A minibinder against an orphan protein from Vibrio

The surface covered by the binder was a largely helical face of a Vibrio orphan protein, mixing hydrophobic and charged side chains. The 87-residue binder met it mainly through its fourth helix. All structures and effects described here came from computation, not experiment.

Target sequence: MHFKYLSLSLILCSLSVQAENPDVWAKQLKTEMESNYTLLNNRVSECKSMRKDFDYSKTLDTQWFTGLDKSEKQAIIKYGFAYASQQCALKERQSYTNSLINYVAYSGDKEPLNEWLKLLEGDKNLQQEINSIGIVDTQKFVSAYLSTPFDALKLLKSHKLF

Starting binder: MTAKEFFEKAKEKLKNSSPDEIKKAIEILEKYLEYGPDFIPEDKLDDLIQEIIASNGESAVEYEKAEFNIIKLLLQLESLLEKKEKK

Folding the sequences together gives this model.
Amino acid sequence: MHFKYLSLSLILCSLSVQAENPDVWAKQLKTEMESNYTLLNNRVSECKSMRKDFDYSKTLDTQWFTGLDKSEKQAIIKYGFAYASQQCALKERQSYTNSLINYVAYSGDKEPLNEWLKLLEGDKNLQQEINSIGIVDTQKFVSAYLSTPFDALKLLKSHKLF
Amino acid sequence: MTAKEFFEKAKEKLKNSSPDEIKKAIEILEKYLEYGPDFIPEDKLDDLIQEIIASNGESAVEYEKAEFNIIKLLLQLESLLEKKEKK
Repeated sequence: MHFKYLSLSLILCSLSVQAENPDVWAKQLKTEMESNYTLLNNRVSECKSMRKDFDYSKTLDTQWFTGLDKSEKQAIIKYGFAYASQQCALKERQSYTNSLINYVAYSGDKEPLNEWLKLLEGDKNLQQEINSIGIVDTQKFVSAYLSTPFDALKLLKSHKLF
Repeated sequence: MTAKEFFEKAKEKLKNSSPDEIKKAIEILEKYLEYGPDFIPEDKLDDLIQEIIASNGESAVEYEKAEFNIIKLLLQLESLLEKKEKK
């Protein structure tokens, strides 16, 4: 009888519509995440081009900094390099991170999160050096003197630290 | 092999190298930082640098991470060189 076939057809159509909606939303979230990653990489390249605008002849001779030894000064400049880079691209890093979390939470696809965590992995030895020097004084110094993009090797050389 | 593993392998190999070999490695790494991925070194130590470069990804974010790691390696090599020449 025709009712049996109609009833089965409606069930299959309902299931098909439900499956398509999750796929469409996952694809939209993935596209948003990938677009934000592109914008982040464009910003990082722009931040790199800004390194030429840094004043490499500026004095770093605060009483606190001049009291550090060579290895400690090198650690501060490495920390400042990462700090300045992160600050320059902060908005784009935050946007990518937010869209990444939204995609991973919806899709269950953890691959882009695992890749991002590898890039965010800190330098444990540098962090231990900064903790020994003093994190509060370090953050005060880098925010005042090393807060815009710079070429770390060029800065080290200009201050006879390499 | 990961980028971290290549950097540790490079450091271990250079620990047993002569001061002249360490100076050459420093020059190659400095040129890579200056010229970027377009720099193609030709010496034997260049194969290790090429492996470090190849282990990094293609994006600007990945290159920036590589720059940080190379600066760290350069400072370690300078310290090693000073110890070997001071004896």

Following substitution of methionine in place of the binder's Lys4, asparagine for Val61 and tyrosine for both Leu75 and Glu82, predicted binding was greatly reduced. Tyr75 no longer touched the target's Lys78, and Tyr82 had no salt bridge to its Lys70. The binder's Phe68 and Ile71 also left the target's Phe81, a loss that new hydrogen bonds apparently could not offset.

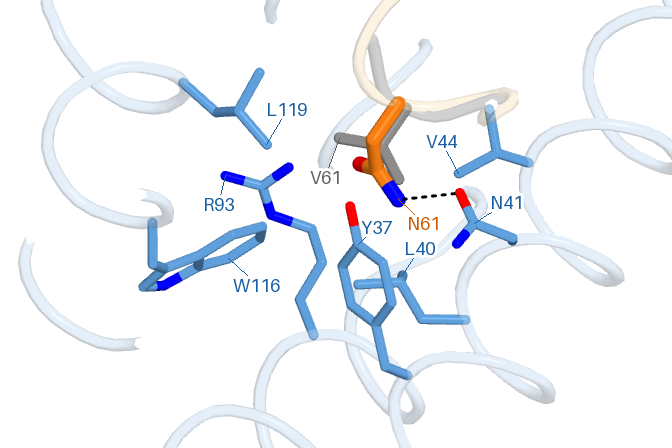
Asparagine in place of Val61 near the target's Leu40 and Asn41, with the old side chain gray, the new orange and the target blue. Here and below, any dashes link polar atoms that lie close in one sampled model; the text counts only contacts that most of the models share.

A variant with isoleucine in place of Lys4, leucine for Val61 and Lys65, and arginine for Leu74 was predicted to come out behind the starting design. Leu61 touched more of the target, but Leu65 could not keep lysine's hydrogen bond to the backbone of the target's Glu121. Arg74 also put a charge against the target's hydrophobic Leu153 and Phe162.

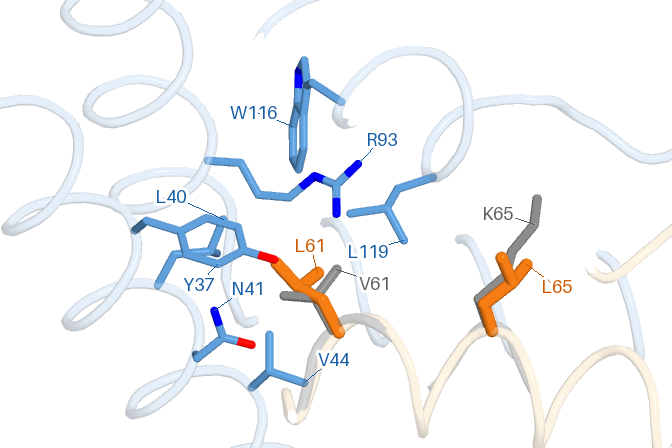
Leucine in place of Val61 and Lys65, with the target's Leu40, Asn41 and Leu119.

When the binder carried proline in place of Glu30, isoleucine for Leu74 and methionine for Glu78, its predicted affinity fell sharply. The glutamates' salt bridges to the target's Lys157 and Lys70 disappeared, and proline may have strained the second helix.

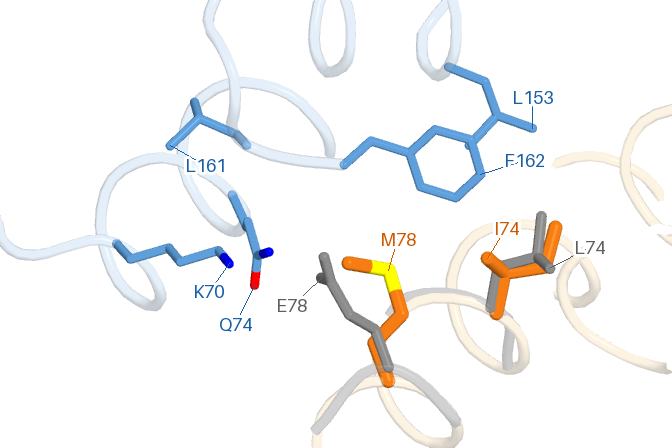
Methionine in place of Glu78 and isoleucine for Leu74, with the target's Lys70, Leu153 and Phe162.

Given alanine in place of Leu45, aspartate for Glu58, phenylalanine for Leu73 and glutamate for Lys83, the binder was expected to hold the target more tightly. These loop and fourth-helix positions made no lasting target contact before or after, so contacts did not explain the gain. All four substitutions were carried forward.

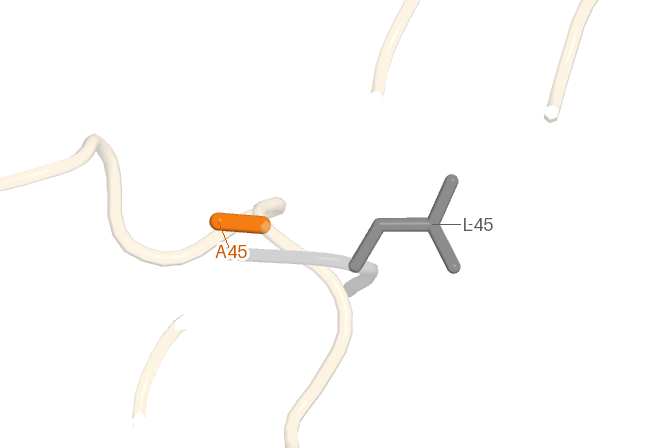
Alanine in place of Leu45, with no target residue near enough to draw.

With glycine in place of Lys4, leucine for Phe68, methionine for Leu75 and isoleucine for Glu78, modelled binding dropped. The ring of Phe68 had lain against the target's Lys78, Phe81, Asp123 and Leu126, whereas leucine reached only Lys78. The salt bridges to the target's Lys70 went too.

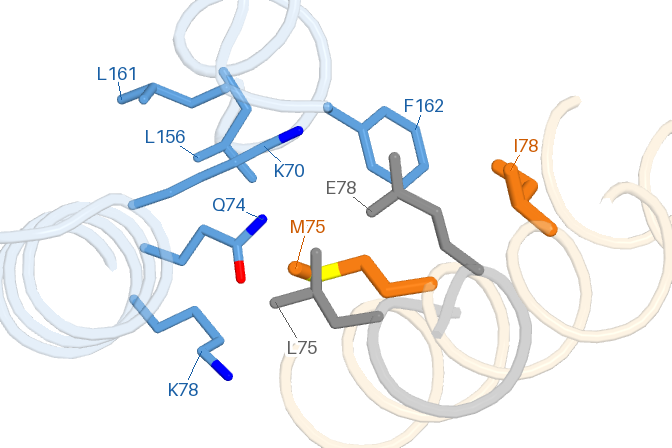
Methionine in place of Leu75 and isoleucine for Glu78, with the target's Lys70, Leu156 and Phe162.

After a step with glutamine in place of Leu33, proline for Glu67, arginine for Glu78 and aspartate for Glu82, computed binding was much reduced. The glutamates' salt bridges to the target's Arg51 and Lys70 were lost. Proline probably disturbed the main binding helix, and aspartate may have been too short to reach the lysine.

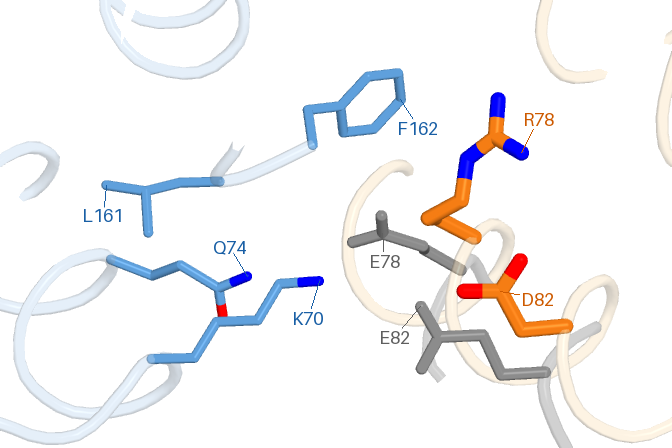
Arginine in place of Glu78 and aspartate for Glu82, with the target's Lys70 and Phe162.

Isoleucine in place of Glu30 and Lys65, with tyrosine for Leu33 and valine for Glu64, was predicted to trail the best design so far. Packing grew around the target's Leu153, but the salt bridge to its Lys157 and the hydrogen bonds to its Ser85 and Glu121 vanished, apparently a poor exchange.

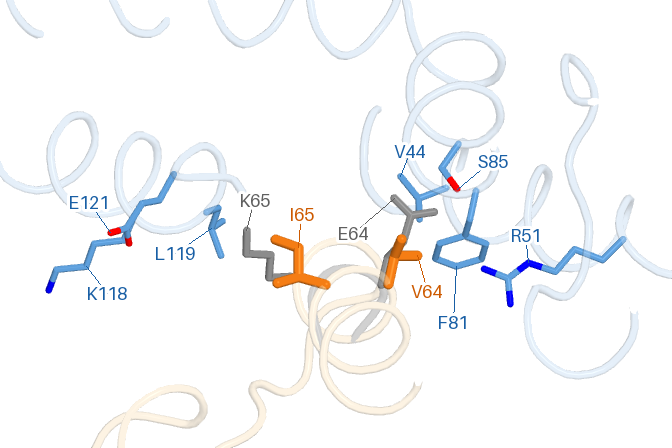
Valine in place of Glu64 and isoleucine for Lys65, with the target's Val44, Ser85 and Glu121.

When the binder bore alanine in place of Glu30, lysine for Leu33 and histidine for Glu64, its expected affinity fell steeply. His64 still hydrogen-bonded to the target's Ser85, but Ala30 gave up the bridge to its Lys157. Lys33 paired with the target's Asp151 while approaching its Arg51, a likely repulsion.

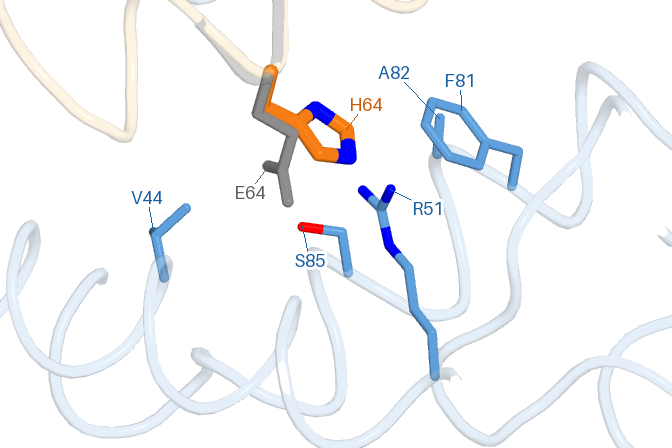
Histidine in place of Glu64, with the target's Val44, Phe81 and Ser85.

Once aspartate stood in place of Glu64, alanine for Phe68 and Glu82, and serine for Leu74, the target was predicted to be held far more weakly. Every new side chain was smaller. Asp64 lost the bond to the target's Ser85, Ala68 only grazed its Phe81, and the bridges to its Lys70 disappeared.

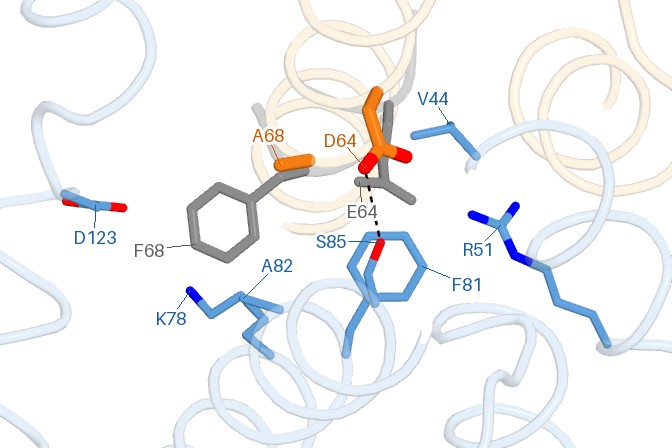
Aspartate in place of Glu64 and alanine for Phe68, with the target's Phe81, Ser85 and Asp123.

With phenylalanine in place of Tyr63, valine for Glu64, methionine for Phe68 and leucine for Lys72, predicted binding declined. Met68 touched the target's Phe81 and Ala82 but covered less than the ring had. The hydrophobic Val64 and Leu72 could not keep the polar links to the target's Ser85 and Asp123.

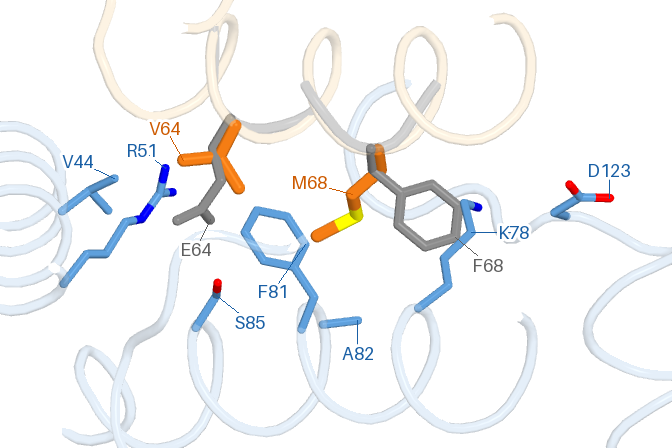
Methionine in place of Phe68 and valine for Glu64, with the target's Phe81, Ser85 and Asp123.

Following a step with phenylalanine in place of Val61, valine for Glu62, tyrosine for Ile71 and histidine for Leu74, computed binding was severely reduced. The binder could not be placed reliably, leaving no new contacts to read. Rings may have crowded sites that had held aliphatic side chains, such as that beside the target's Leu40.

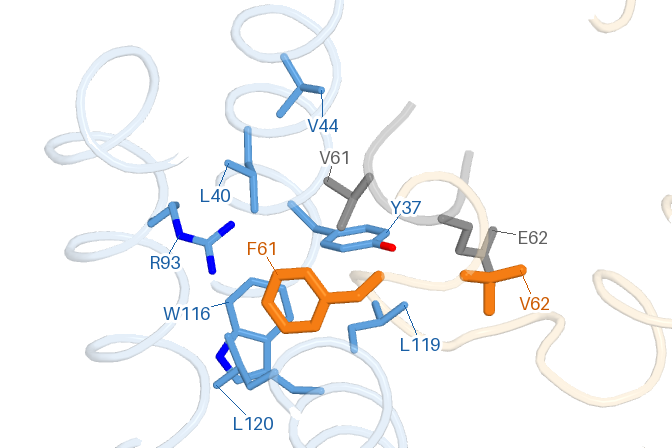
Phenylalanine in place of Val61 and valine for Glu62, laid onto the earlier design's pose near the target's Leu40 and Leu119.

A variant with leucine in place of Ile26, isoleucine for Phe68 and arginine for Glu78 was expected to finish behind the best design so far. Leu26, like its predecessor, merely brushed the target's Phe162. Ile68 retained only the target's Phe81, and the positive Arg78 could not pair with its Lys70.

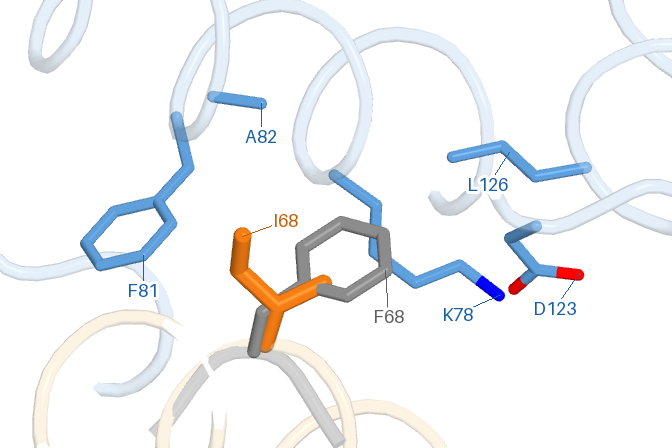
Isoleucine in place of Phe68, with the target's Lys78, Phe81 and Asp123.

When the binder carried leucine in place of Ile26, glutamine for Leu33, isoleucine for Glu64 and aspartate for Glu67, its modelled affinity fell far. No dependable binding arrangement emerged, so the cause was uncertain, though the replaced glutamates had engaged the target's Ser85 and Arg51.

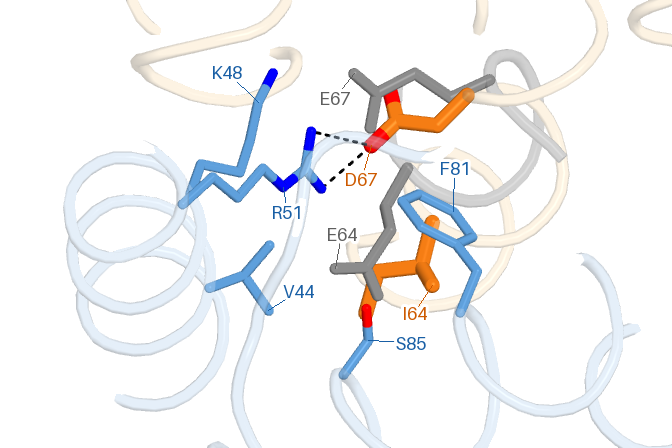
Aspartate in place of Glu67 and isoleucine for Glu64, with the target's Arg51 and Ser85.

Given leucine in place of Phe6, tyrosine for Phe68 and threonine for Ile70, the binder was predicted to grip the target more tightly. Tyr68 kept a ring against the target's Lys78 and Phe81 and, though it left Leu126, added a hydrogen bond to Asp123. The other two positions had no stable target contact, while the binder's second helix gained packing against the target's Leu153 and Phe162. Tyrosine was a plausible contributor but was never tested alone. All three substitutions were kept.

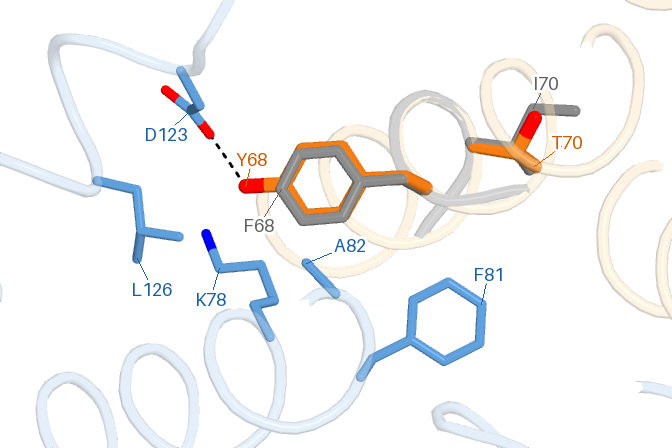
Tyrosine in place of Phe68 and threonine for Ile70, with the target's Lys78, Phe81 and Asp123.

With arginine in place of Ser59, alanine for Glu62 and Glu82, and phenylalanine for Ile71, expected binding fell. Phe71 reached beyond the target's Ala152 to its Lys78 and Leu156. That apparently did not repay losing the hydrogen bond to the target's Tyr37, the bridge from Glu82 to its Lys70 and packing on its Leu119.

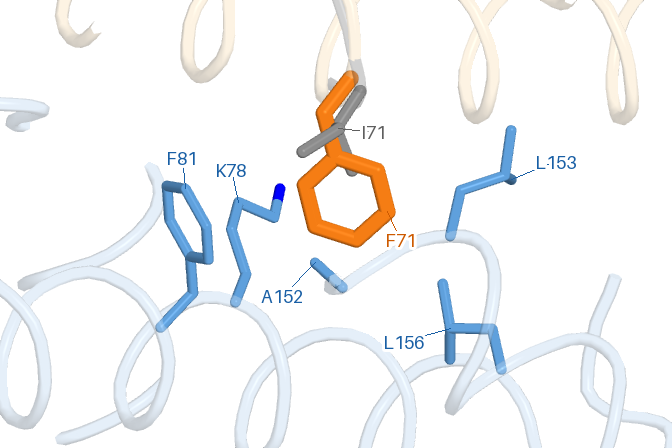
Phenylalanine in place of Ile71, with the target's Lys78, Ala152 and Leu156.

Following substitution of phenylalanine in place of Glu30, aspartate for Lys72 and histidine for Glu78, predicted binding was essentially unaltered. Phe30 lay against the target's Lys157 instead of pairing with it, and His78 hydrogen-bonded to its Lys70. Asp72 traded a bridge to the target's Asp123 for one to its Lys78, while sitting near the like-charged Asp123. Gains and losses seemed to cancel, and the substitutions were not kept.

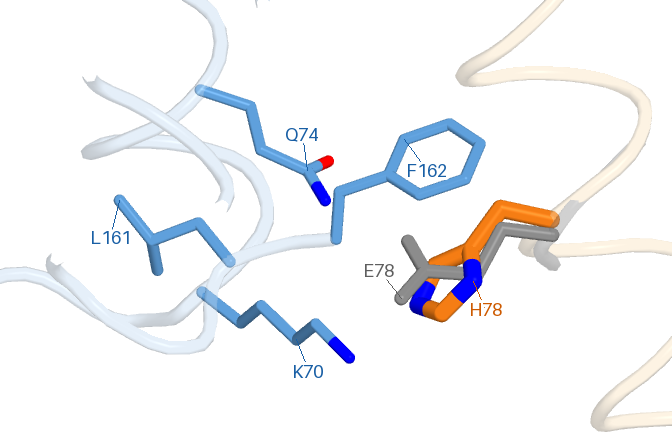
Histidine in place of Glu78, with the target's Lys70, Gln74 and Phe162.

The best design overall, predicted with a confident interface, combined Leu6, Ala45, Asp58, Tyr68, Thr70, Phe73 and Glu83.

Final binder: MTAKELFEKAKEKLKNSSPDEIKKAIEILEKYLEYGPDFIPEDKADDLIQEIIASNGDSAVEYEKAEYNTIKFLLQLESLLEEKEKK

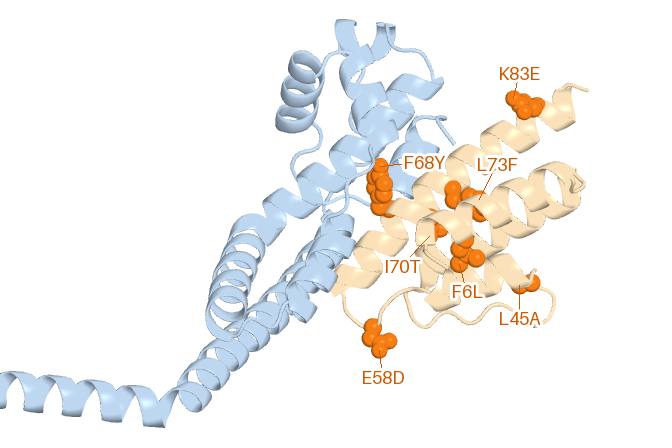
The final complex, with the target pale blue, the binder pale orange and side chains that differ from the start as orange spheres.

Substitutions always came in groups, so lessons about single positions remained inferences. The predictions favored an aromatic ring at binder position 68, against the target's Lys78 and Phe81, with tyrosine also bonding to its Asp123. They favored moderate aliphatic side chains around it: Val61 by the target's Leu40, Ile71 by its Ala152, and Leu74 and Leu75 by its Phe162.

The favored polar partners were Glu64 and Glu67 for the target's Ser85 and Arg51, Lys65 for its Glu121 backbone, Ser59 for its Tyr37, and Glu78 and Glu82 for its Lys70. Positions 30, 72 and 78 tolerated one combined change that kept contact with target lysines. The predictions argued against proline in the binding helices, non-aromatic residues at 68, rings at 61 or 71, arginine at 78, and shortening the glutamates at 64, 67 and 82 or making them hydrophobic.